# Engineering an antibody Fv against PRTRC system protein C

Target, PRTRC system protein C from Halieaceae: MAKQLQRVFVAGRLRIEDEHPRLDAEAAWKRMSSRYPHLRRAIVHDGTVRGGVLEIPLETPPAKTNG

Starting Fv: VH: QVQLQQSGAELVKPGASVKISCKASGYTSTASYINWVKQRPGKGLEWIGQIFLLDGSTNYNGKFKGKATLTADKSSSTAYMQFSSLTSEDSAVYFCARQNPSSIYVFTYWGQGTTLTVSS VL: DIQMTQTTSSLSASLGDRVSISCRASQDIKKNLNWYQQKPDGTVKLLIHYADILRSGVPSRFSGSGFGTDYSLTITNLEQEDIATYFCQQYESDSYTFGAGTKLEIK

Computed backbone of the complex, before any changes:
């Protein structure tokens, strides 16, 4: 009954179409992340609907700092 | 972190109507579904229906069409379920559960449940 | 509707045991199955989605398996906190259905 929107992972200018629509987005990204090493540890946020597409932000964790 | 807070227990007479609320907090998207689930003592769980918070569209289990009405107020992130013509068969615990936009096939967050008692 | 059958309504086991809870669908659900835990206080949590994918934060002693019509939830090294009722739920069809639940007790 619920209709899944097309999911797209977004990191800056990079847009990556989802390949695992039956998984939650965190699990889907985990399976895809081997092809995007710089986003491997990315935080998968809730998506925002834009133009009928669910855009899911990927946030790189902050760099470790000594203050 | 998403939290779902349901309205309190209800004790009502047969034939009455009741409205149960489910307020979501701690999330940033209205592109999510709130589902309603019935649990009777010693029974399993029954899906009642769902409402899409962004546009208010609904899907119902056919067994509950005409019995339950789902509405939402997206400005307060609150979903409502109203029952009409209550009978003793409607006595149950009712849960709301959220499907995240990113996880549309799972009920990731559940409310605490609302006990409804229909008693003559 | 797709019927979900959990033939065992209650199960008693000892701390440290390994238990499996069965769930059978009336037709092929293509691994579109979730497992939920309901604690005695009534709180419900998602454990597993898509038959075998553990939700982040769920202990690794929980696991799921199955395909087609036959699915199971396995809990190893049982702990006191595992006292709960466990429900399977299919999402293959447009109308979600749940099993009747299996209540786990620690003796």
């Amino acid at each position: 009954m619920a209709k899944q929107l097309q999911r797209v992972f977004v990191a800056g200018r990079l847009r990556i179409e989802d390949e695992h629509p039956r998984l939650d987005a965190e699990a889907a990204w985990k399976r895809m992340s081997s092809r995007y090493p710089h986003l491997r540890r990315a935080i998968v946020h809730d998506g925002t609907v834009r133009g009928g597409v669910l855009e899911i932000p990927l946030e790189t964790p902050p760099a470790k700092t000594n203050g | 972190q998403v939290q779902l807070q349901q309205s309190g227990a209800e004790l009502v007479k047969p034939g009455a109507s009741v409205k149960i609320s489910c307020k979501a907090s701690g999330y940033t998207s209205t592109a999510s579904y709130i589902n309603w689930v019935k649990q009777r003592p010693g029974k399993g769980l029954e899906w009642i229906g769902q409402i899409f918070l962004l546009d208010g569209s609904t899907n119902y289990n056919g067994k509950f069409k005409g019995k339950a009405t789902l509405t939402a107020d997206k400005s307060s992130s609150t979903a409502y379920m109203q029952f009409s013509s209550l009978t003793s068969e409607d006595s149950a615990v009712y849960f709301c559960a959220r499907q995240n936009p990113s996880s549309i096939y799972v009920f990731t967050y559940w409310g605490q449940g609302t006990t409804l008692t229909v008693s003559s | 509707d797709i019927q979900m059958t959990q033939t065992t309504s209650s199960l008693s086991a000892s701390l440290g045991d390994r238990v499996s809870i069965s769930c059978r669908a009336s037709q092929d659900i293509k691994k579109n199955l979730n497992w939920y835990q309901q604690k005695p206080d009534g709180t419900v949590k998602l454990l597993i989605h898509y038959a075998d994918i553990l939700r982040s934060g769920v202990p690794s002693r929980f696991s799921g398996s199955g395909f087609g019509t036959d699915y199971s939830l396995t809990i190893t090294n049982l702990e006191q906190e595992d006292i709960a009722t466990y429900f399977c739920q299919q999402y293959e069809s447009d109308s979600y259905t749940f099993g009747a639940g299996t209540k786990l007790e620690i003796k």

The site took in the target's N-terminal segment (Met1 to Leu5, and Arg7), a loop and helix running from Pro21 to Arg31, and a loop and strands between His45 and Ile56. The starting Fv could not be placed reliably on the target. All structures and binding effects here were computed rather than measured, and may be mistaken.

Antibody residues carry HC (heavy chain) or LC (light chain), and residues without a prefix belong to the target. Numbering runs sequentially along each chain, not by an antibody scheme. Each mutant was made from, and compared with, the parent sequence, meaning the best design up to that point.

## 1. HC Ala31 to Gly

It seemed that changing HC Ala31 to Gly left predicted affinity where it was. The mutation removed a methyl group from CDR-H1, and the glycine only grazed Val49. It was not kept.

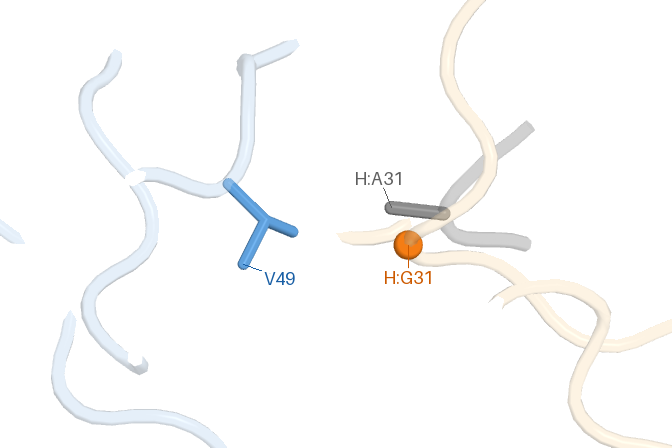
HC Ala31 to Gly is shown with target Val49, the old side chain in gray, the new in orange and the target in blue. In every panel, a dashed line is a polar contact in that particular model; the text counts only contacts that most of the models share.

## 2. HC Gln50 to Phe

HC Gln50 to Phe was predicted to make the Fv neither a tighter nor a looser binder. An aromatic ring replaced an amide in CDR-H2 and lay against Met1 and Ala2. This packing brought no evident advantage, and the parent sequence stood.

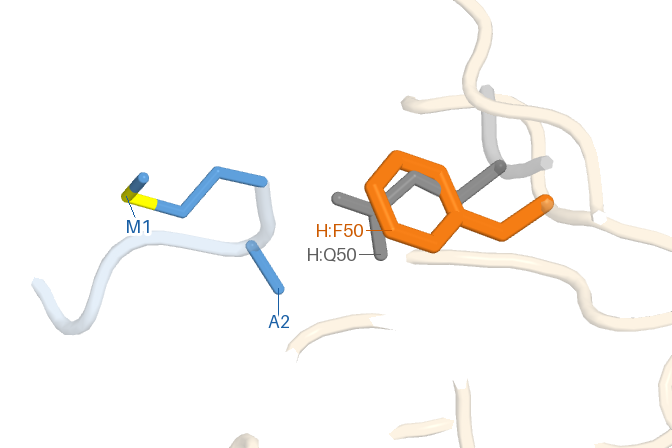
HC Gln50 to Phe is shown with target Met1 and Ala2.

## 3. LC Ser56 to Gln

For modelled binding, LC Ser56 to Gln was neutral. With either polar side chain at this CDR-L2 position, the placement of the Fv was too uncertain for contacts to be read. Serine was retained.

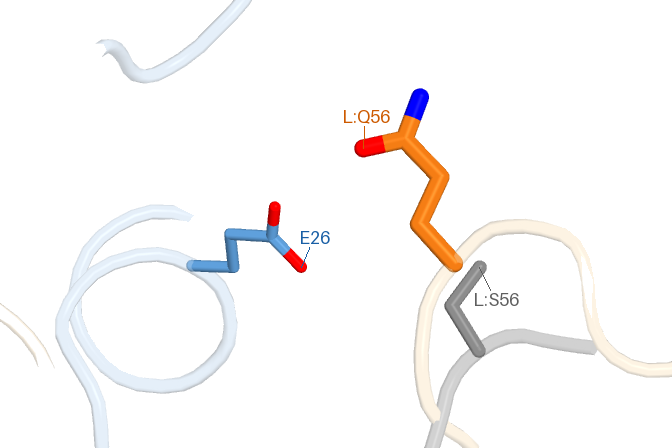
LC Ser56 to Gln is shown with target Glu26.

## 4. HC Ser103 to Asp and LC Tyr91 to Arg

HC Ser103 to Asp with LC Tyr91 to Arg could be called neutral for predicted binding. HC Asp103, in CDR-H3, rested against Asp24, while LC Arg91, in CDR-L3, hydrogen-bonded to the backbone of Arg22. Each new charge thus sat beside one of the same sign, and repulsion may have offset any benefit. Neither mutation was kept.

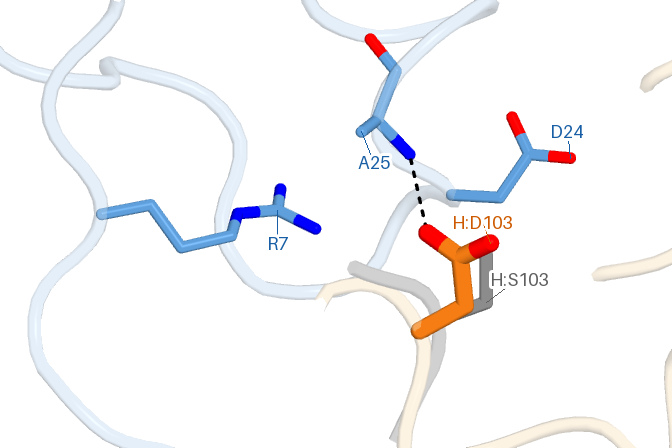
HC Ser103 to Asp is shown with target Arg7, Asp24 and Ala25.

## 5. HC Ile104 to Gly

Following HC Ile104 to Gly, computed affinity increased. Whereas the parent sequence had no dependable binding position, the mutant placed this CDR-H3 glycine in light contact with Gln4, Arg7, Pro21, Leu23 and Asp24.

Glycine has no side chain to bury, so the gain was probably indirect. Removing the bulky isoleucine may have let the loop approach the target, or allowed a backbone shape that other residues adopt poorly. This mutant became the parent sequence.

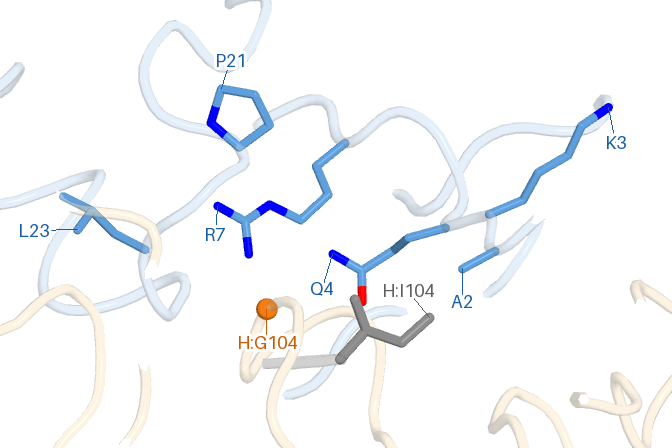
HC Ile104 to Gly is shown with target residues including Gln4, Arg7, Pro21 and Leu23.

## 6. HC Ser102 to Thr

HC Ser102 to Thr appeared to leave predicted affinity much higher. The serine, in CDR-H3, already hydrogen-bonded through its backbone to Arg7 and the backbone of Ala25, and it also bonded to the backbone of Gly47. Threonine preserved all of these and added a hydrogen bond to Asp46. Elsewhere, HC Asn100 gained its own bond to Asp46 and HC Phe52 met Val49, although LC His49 lost a bond to the Asp24 backbone.

Both residues carry a hydroxyl, but threonine's extra methyl group restricts rotation and may have held that hydroxyl toward the Asp46 carboxylate. The mutation joined HC Gly104 in the parent sequence.

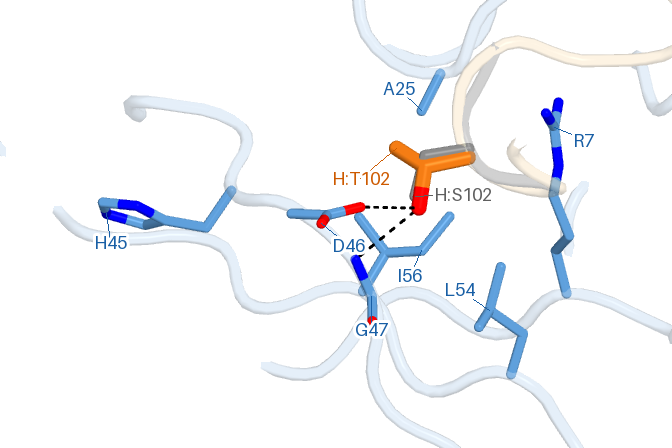
HC Ser102 to Thr is shown with target residues including Arg7, Ala25, Asp46 and Gly47.

## 7. HC Tyr27 to Trp and HC Asn100 to Gln

Together, HC Tyr27 to Trp and HC Asn100 to Gln were predicted to make a far looser binder. Neither aromatic residue at HC position 27, in CDR-H1, touched the target consistently. In CDR-H3, lengthening the amide side chain by a methylene reduced the hydrogen bond with Asp46 to a glancing contact. HC Gln99 also lost its bond to Gln4, and HC Phe52 left Val49.

The contacts pointed toward HC position 100, but this mutant could not separate the two mutations. Both were discarded.

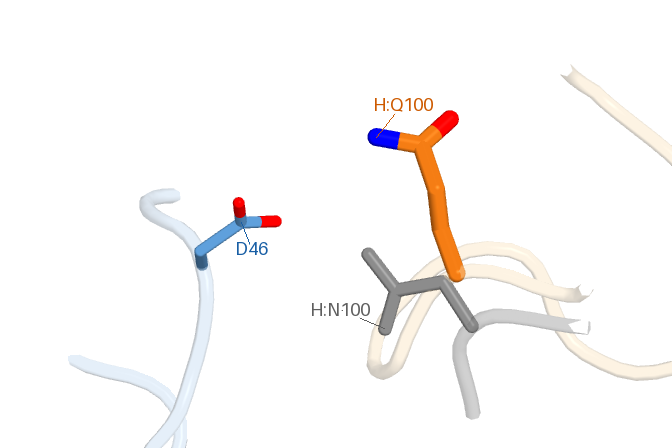
HC Asn100 to Gln is shown with target Asp46.

## 8. LC Ile53 to Tyr

For computed binding, LC Ile53 to Tyr was strongly detrimental. The isoleucine, in CDR-L2, brushed Leu23 and Ala27, whereas the larger tyrosine found no lasting contact. So small a change in contacts did not explain so large a loss. Isoleucine stayed.

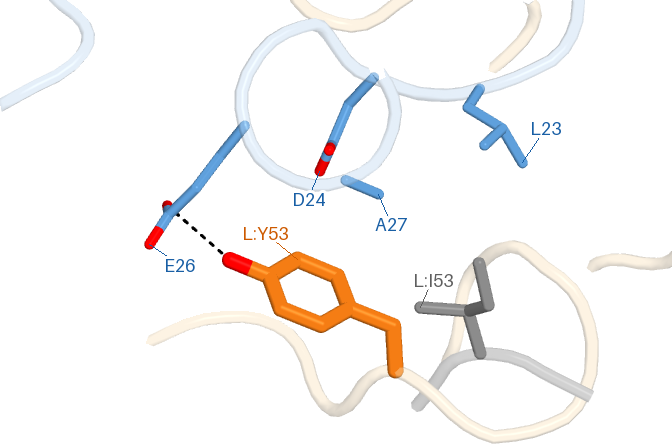
LC Ile53 to Tyr is shown with target Leu23, Asp24, Glu26 and Ala27.

## 9. HC Asn100 to Tyr

HC Asn100 to Tyr counted as a loss for predicted binding. The hydrogen bond to Asp46 disappeared, the tyrosine merely skimmed Gln4, and HC Phe52 again parted from Val49. Tyrosine can donate a hydrogen bond, but its hydroxyl probably lay too far from the backbone to replace the short amide. The parent sequence was unchanged.

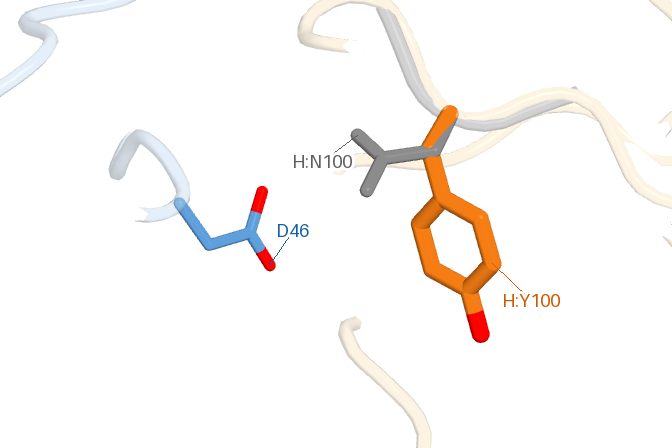
HC Asn100 to Tyr is shown with target Asp46.

## 10. HC Pro101 to Ile

After HC Pro101 to Ile, modelled affinity was maintained. Both residues at this CDR-H3 position lay against Gln4 and hydrogen-bonded through the backbone to Arg7. Isoleucine extended the packing to Leu5, Arg7 and Leu54. However, HC Trp47 lost contact with Ala2, HC Gln50 with the Lys3 backbone, and HC Phe52 with Val49. Gains and losses may have cancelled, and proline was retained.

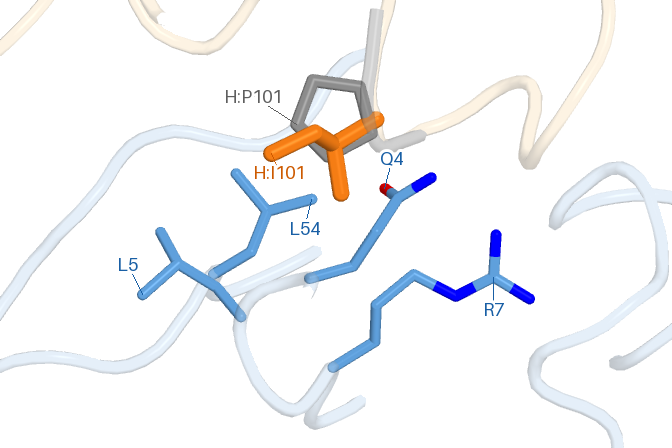
HC Pro101 to Ile is shown with target Gln4, Leu5, Arg7 and Leu54.

## 11. HC Asn100 to Ala

It seemed that HC Asn100 to Ala left predicted affinity much lower. Alanine's methyl group could not hydrogen-bond to Asp46 and made no persistent contact. The neighbouring HC Gln99 and HC Pro101 both let go of Gln4 in favor of other partners.

Glutamine, tyrosine and alanine had now all forfeited the Asp46 bond. Since both larger and smaller residues fared poorly, asparagine's particular reach and polarity appeared to matter, and it remained in the parent sequence.

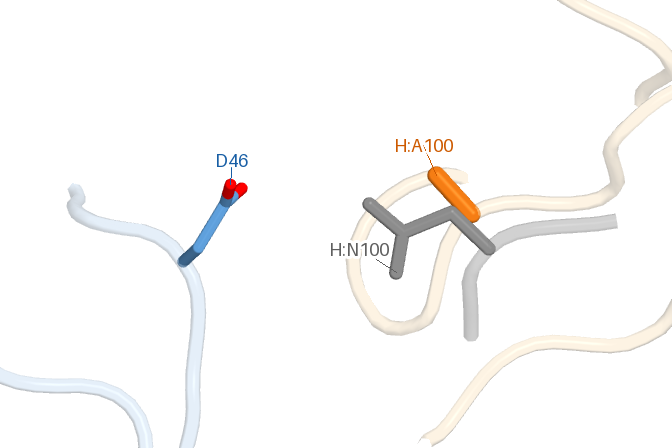
HC Asn100 to Ala is shown with target Asp46.

## 12. HC Gln99 to Ser

HC Gln99 to Ser was expected, from the modelling, to give a much looser binder. The glutamine in CDR-H3 hydrogen-bonded to Gln4, while the shorter serine had no regular partner on the target. The Fv shifted, breaking the contacts of HC Tyr33 with Gln4, HC Trp47 with Ala2 and HC Gln50 with the Lys3 backbone. New contacts, including a bond from HC Ser29 to the Gly47 backbone, apparently did not compensate. Glutamine, which may have helped to orient the Fv, was kept.

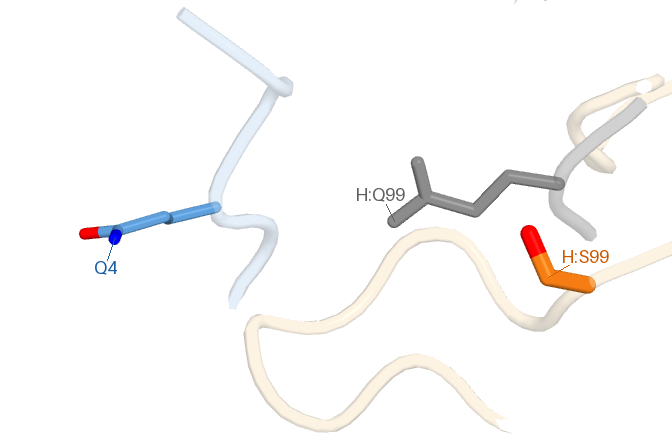
HC Gln99 to Ser is shown with target Gln4.

## 13. LC His49 to Arg

For predicted binding, LC His49 to Arg was neutral. This framework histidine sat against Leu23 and Asp24 and hydrogen-bonded to the latter. Arginine formed a salt bridge with Asp24 but gave up the Leu23 contact. Pairing charges carries a cost in shed water, which together with the lost packing may have evened the exchange. The mutation was not carried forward.

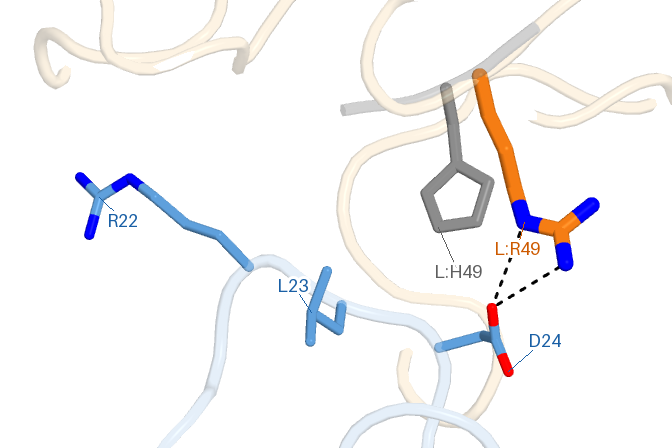
LC His49 to Arg is shown with target Arg22, Leu23 and Asp24.

## 14. HC Tyr105 to Asp

HC Tyr105 to Asp amounted to a heavy loss for computed binding. The tyrosine in CDR-H3 had packed against Gln4 and Arg22, and with aspartate the Fv could no longer be positioned reliably. An acid might look a natural partner for Arg22, but the broad surface of the ring was probably worth more. The mutant was set aside.

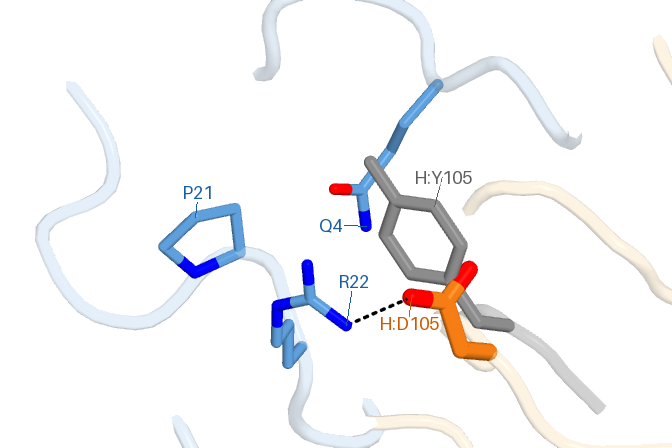
HC Tyr105 to Asp is shown with target Gln4, Pro21 and Arg22.

## 15. HC Tyr105 to Phe and LC Asp94 to Tyr

Following HC Tyr105 to Phe and LC Asp94 to Tyr, predicted affinity increased. HC Phe105 kept the packing against Gln4 and Arg22 without a hydroxyl. In CDR-L3, LC Asp94 had touched Met1 and formed a backbone-to-backbone hydrogen bond with Ala2. LC Tyr94 retained both, added packing against Ala2 and Gln4, and hydrogen-bonded to Gln4 and Arg22.

Nearby, HC Tyr33 exchanged Gln4 for Lys3, HC Pro101 exchanged it for Leu5 and Leu54, and HC Gln99 lost its bond to it. The new tyrosine offered a plausible explanation for the gain, but neither mutation was tested alone. Both entered the parent sequence.

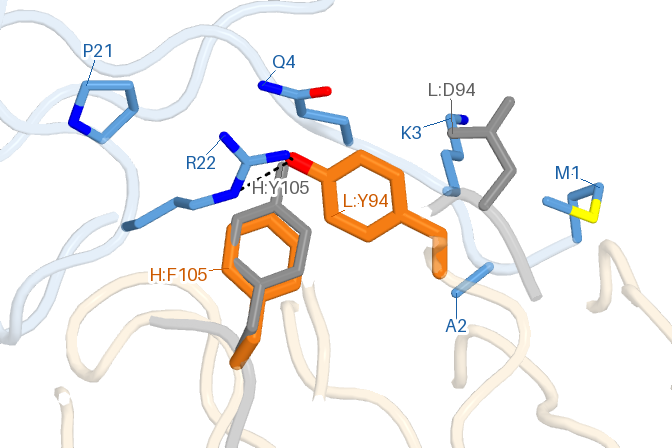
LC Asp94 to Tyr and HC Tyr105 to Phe are shown with target Met1 to Gln4, Pro21 and Arg22.

## 16. HC Ser103 to Gly and LC Ser93 to Asn

HC Ser103 to Gly with LC Ser93 to Asn appeared to leave modelled affinity far lower. HC Ser103 had hydrogen-bonded to Asp24, which glycine scarcely reached. LC position 93, in CDR-L3, had no stable contact before or after. Bonds from HC Tyr60 to Met1 and LC Tyr94 to Gln4 also vanished, although LC Glu92 gained a salt bridge with Arg22.

The missing hydroxyl, or a loop made too flexible by adjacent glycines, may have been responsible, but an effect of the LC mutation could not be excluded. Neither was kept.

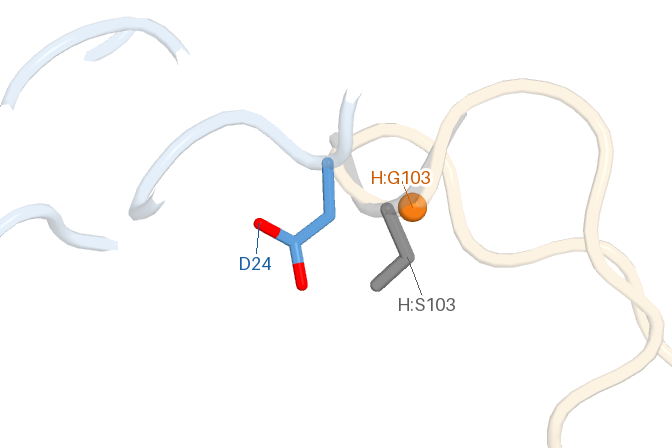
HC Ser103 to Gly is shown with target Asp24.

## The resulting design

Mutant 15 was the best overall and was predicted to bind far better than the starting Fv. It carried HC Ser102 to Thr, HC Ile104 to Gly, HC Tyr105 to Phe and LC Asp94 to Tyr.

Final sequence: VH: QVQLQQSGAELVKPGASVKISCKASGYTSTASYINWVKQRPGKGLEWIGQIFLLDGSTNYNGKFKGKATLTADKSSSTAYMQFSSLTSEDSAVYFCARQNPTSGFVFTYWGQGTTLTVSS VL: DIQMTQTTSSLSASLGDRVSISCRASQDIKKNLNWYQQKPDGTVKLLIHYADILRSGVPSRFSGSGFGTDYSLTITNLEQEDIATYFCQQYESYSYTFGAGTKLEIK

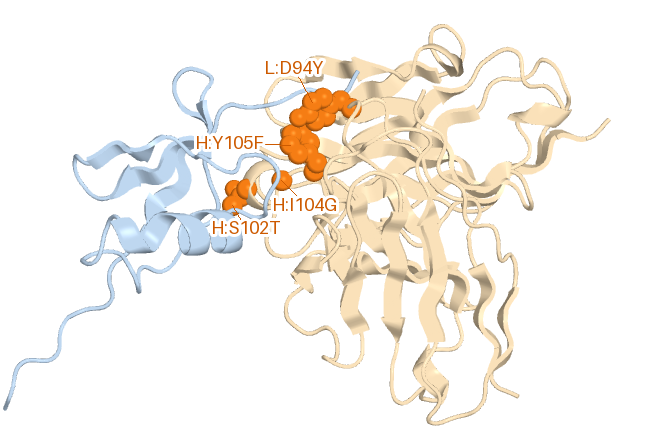
The whole final complex is shown with the target in pale blue, the Fv in pale orange and the side chains that differ from the start as orange spheres.

## What the target wanted from a binder

The predictions favored an interface centred on CDR-H3, with short polar side chains facing the target's acids: HC Asn100 and HC Thr102 at Asp46, and HC Ser103 at Asp24. They accepted proline or isoleucine at HC position 101, preferred glycine to isoleucine at HC 104, and favored an aromatic ring at HC 105 against Gln4 and Arg22.

Around this loop, HC Trp47, HC Gln50 and LC Tyr94 helped to hold the target's N terminus, although the tyrosine was tested only alongside HC Phe105. HC Phe52 and HC Leu54 supplied nonpolar surface for Val49, and either histidine or arginine served at LC position 49 beside Asp24.

The predictions disfavored replacing HC Asn100, shortening HC Gln99 to serine, and putting aspartate at HC 105 or tyrosine at LC 53. Glycine at HC 103 was also suspect, and like charges placed beside Asp24 and Arg22 brought no gain. Extra packing or a new salt bridge did not raise predicted affinity when it came at the expense of established contacts of the kind lost with HC Ile101 and LC Arg49.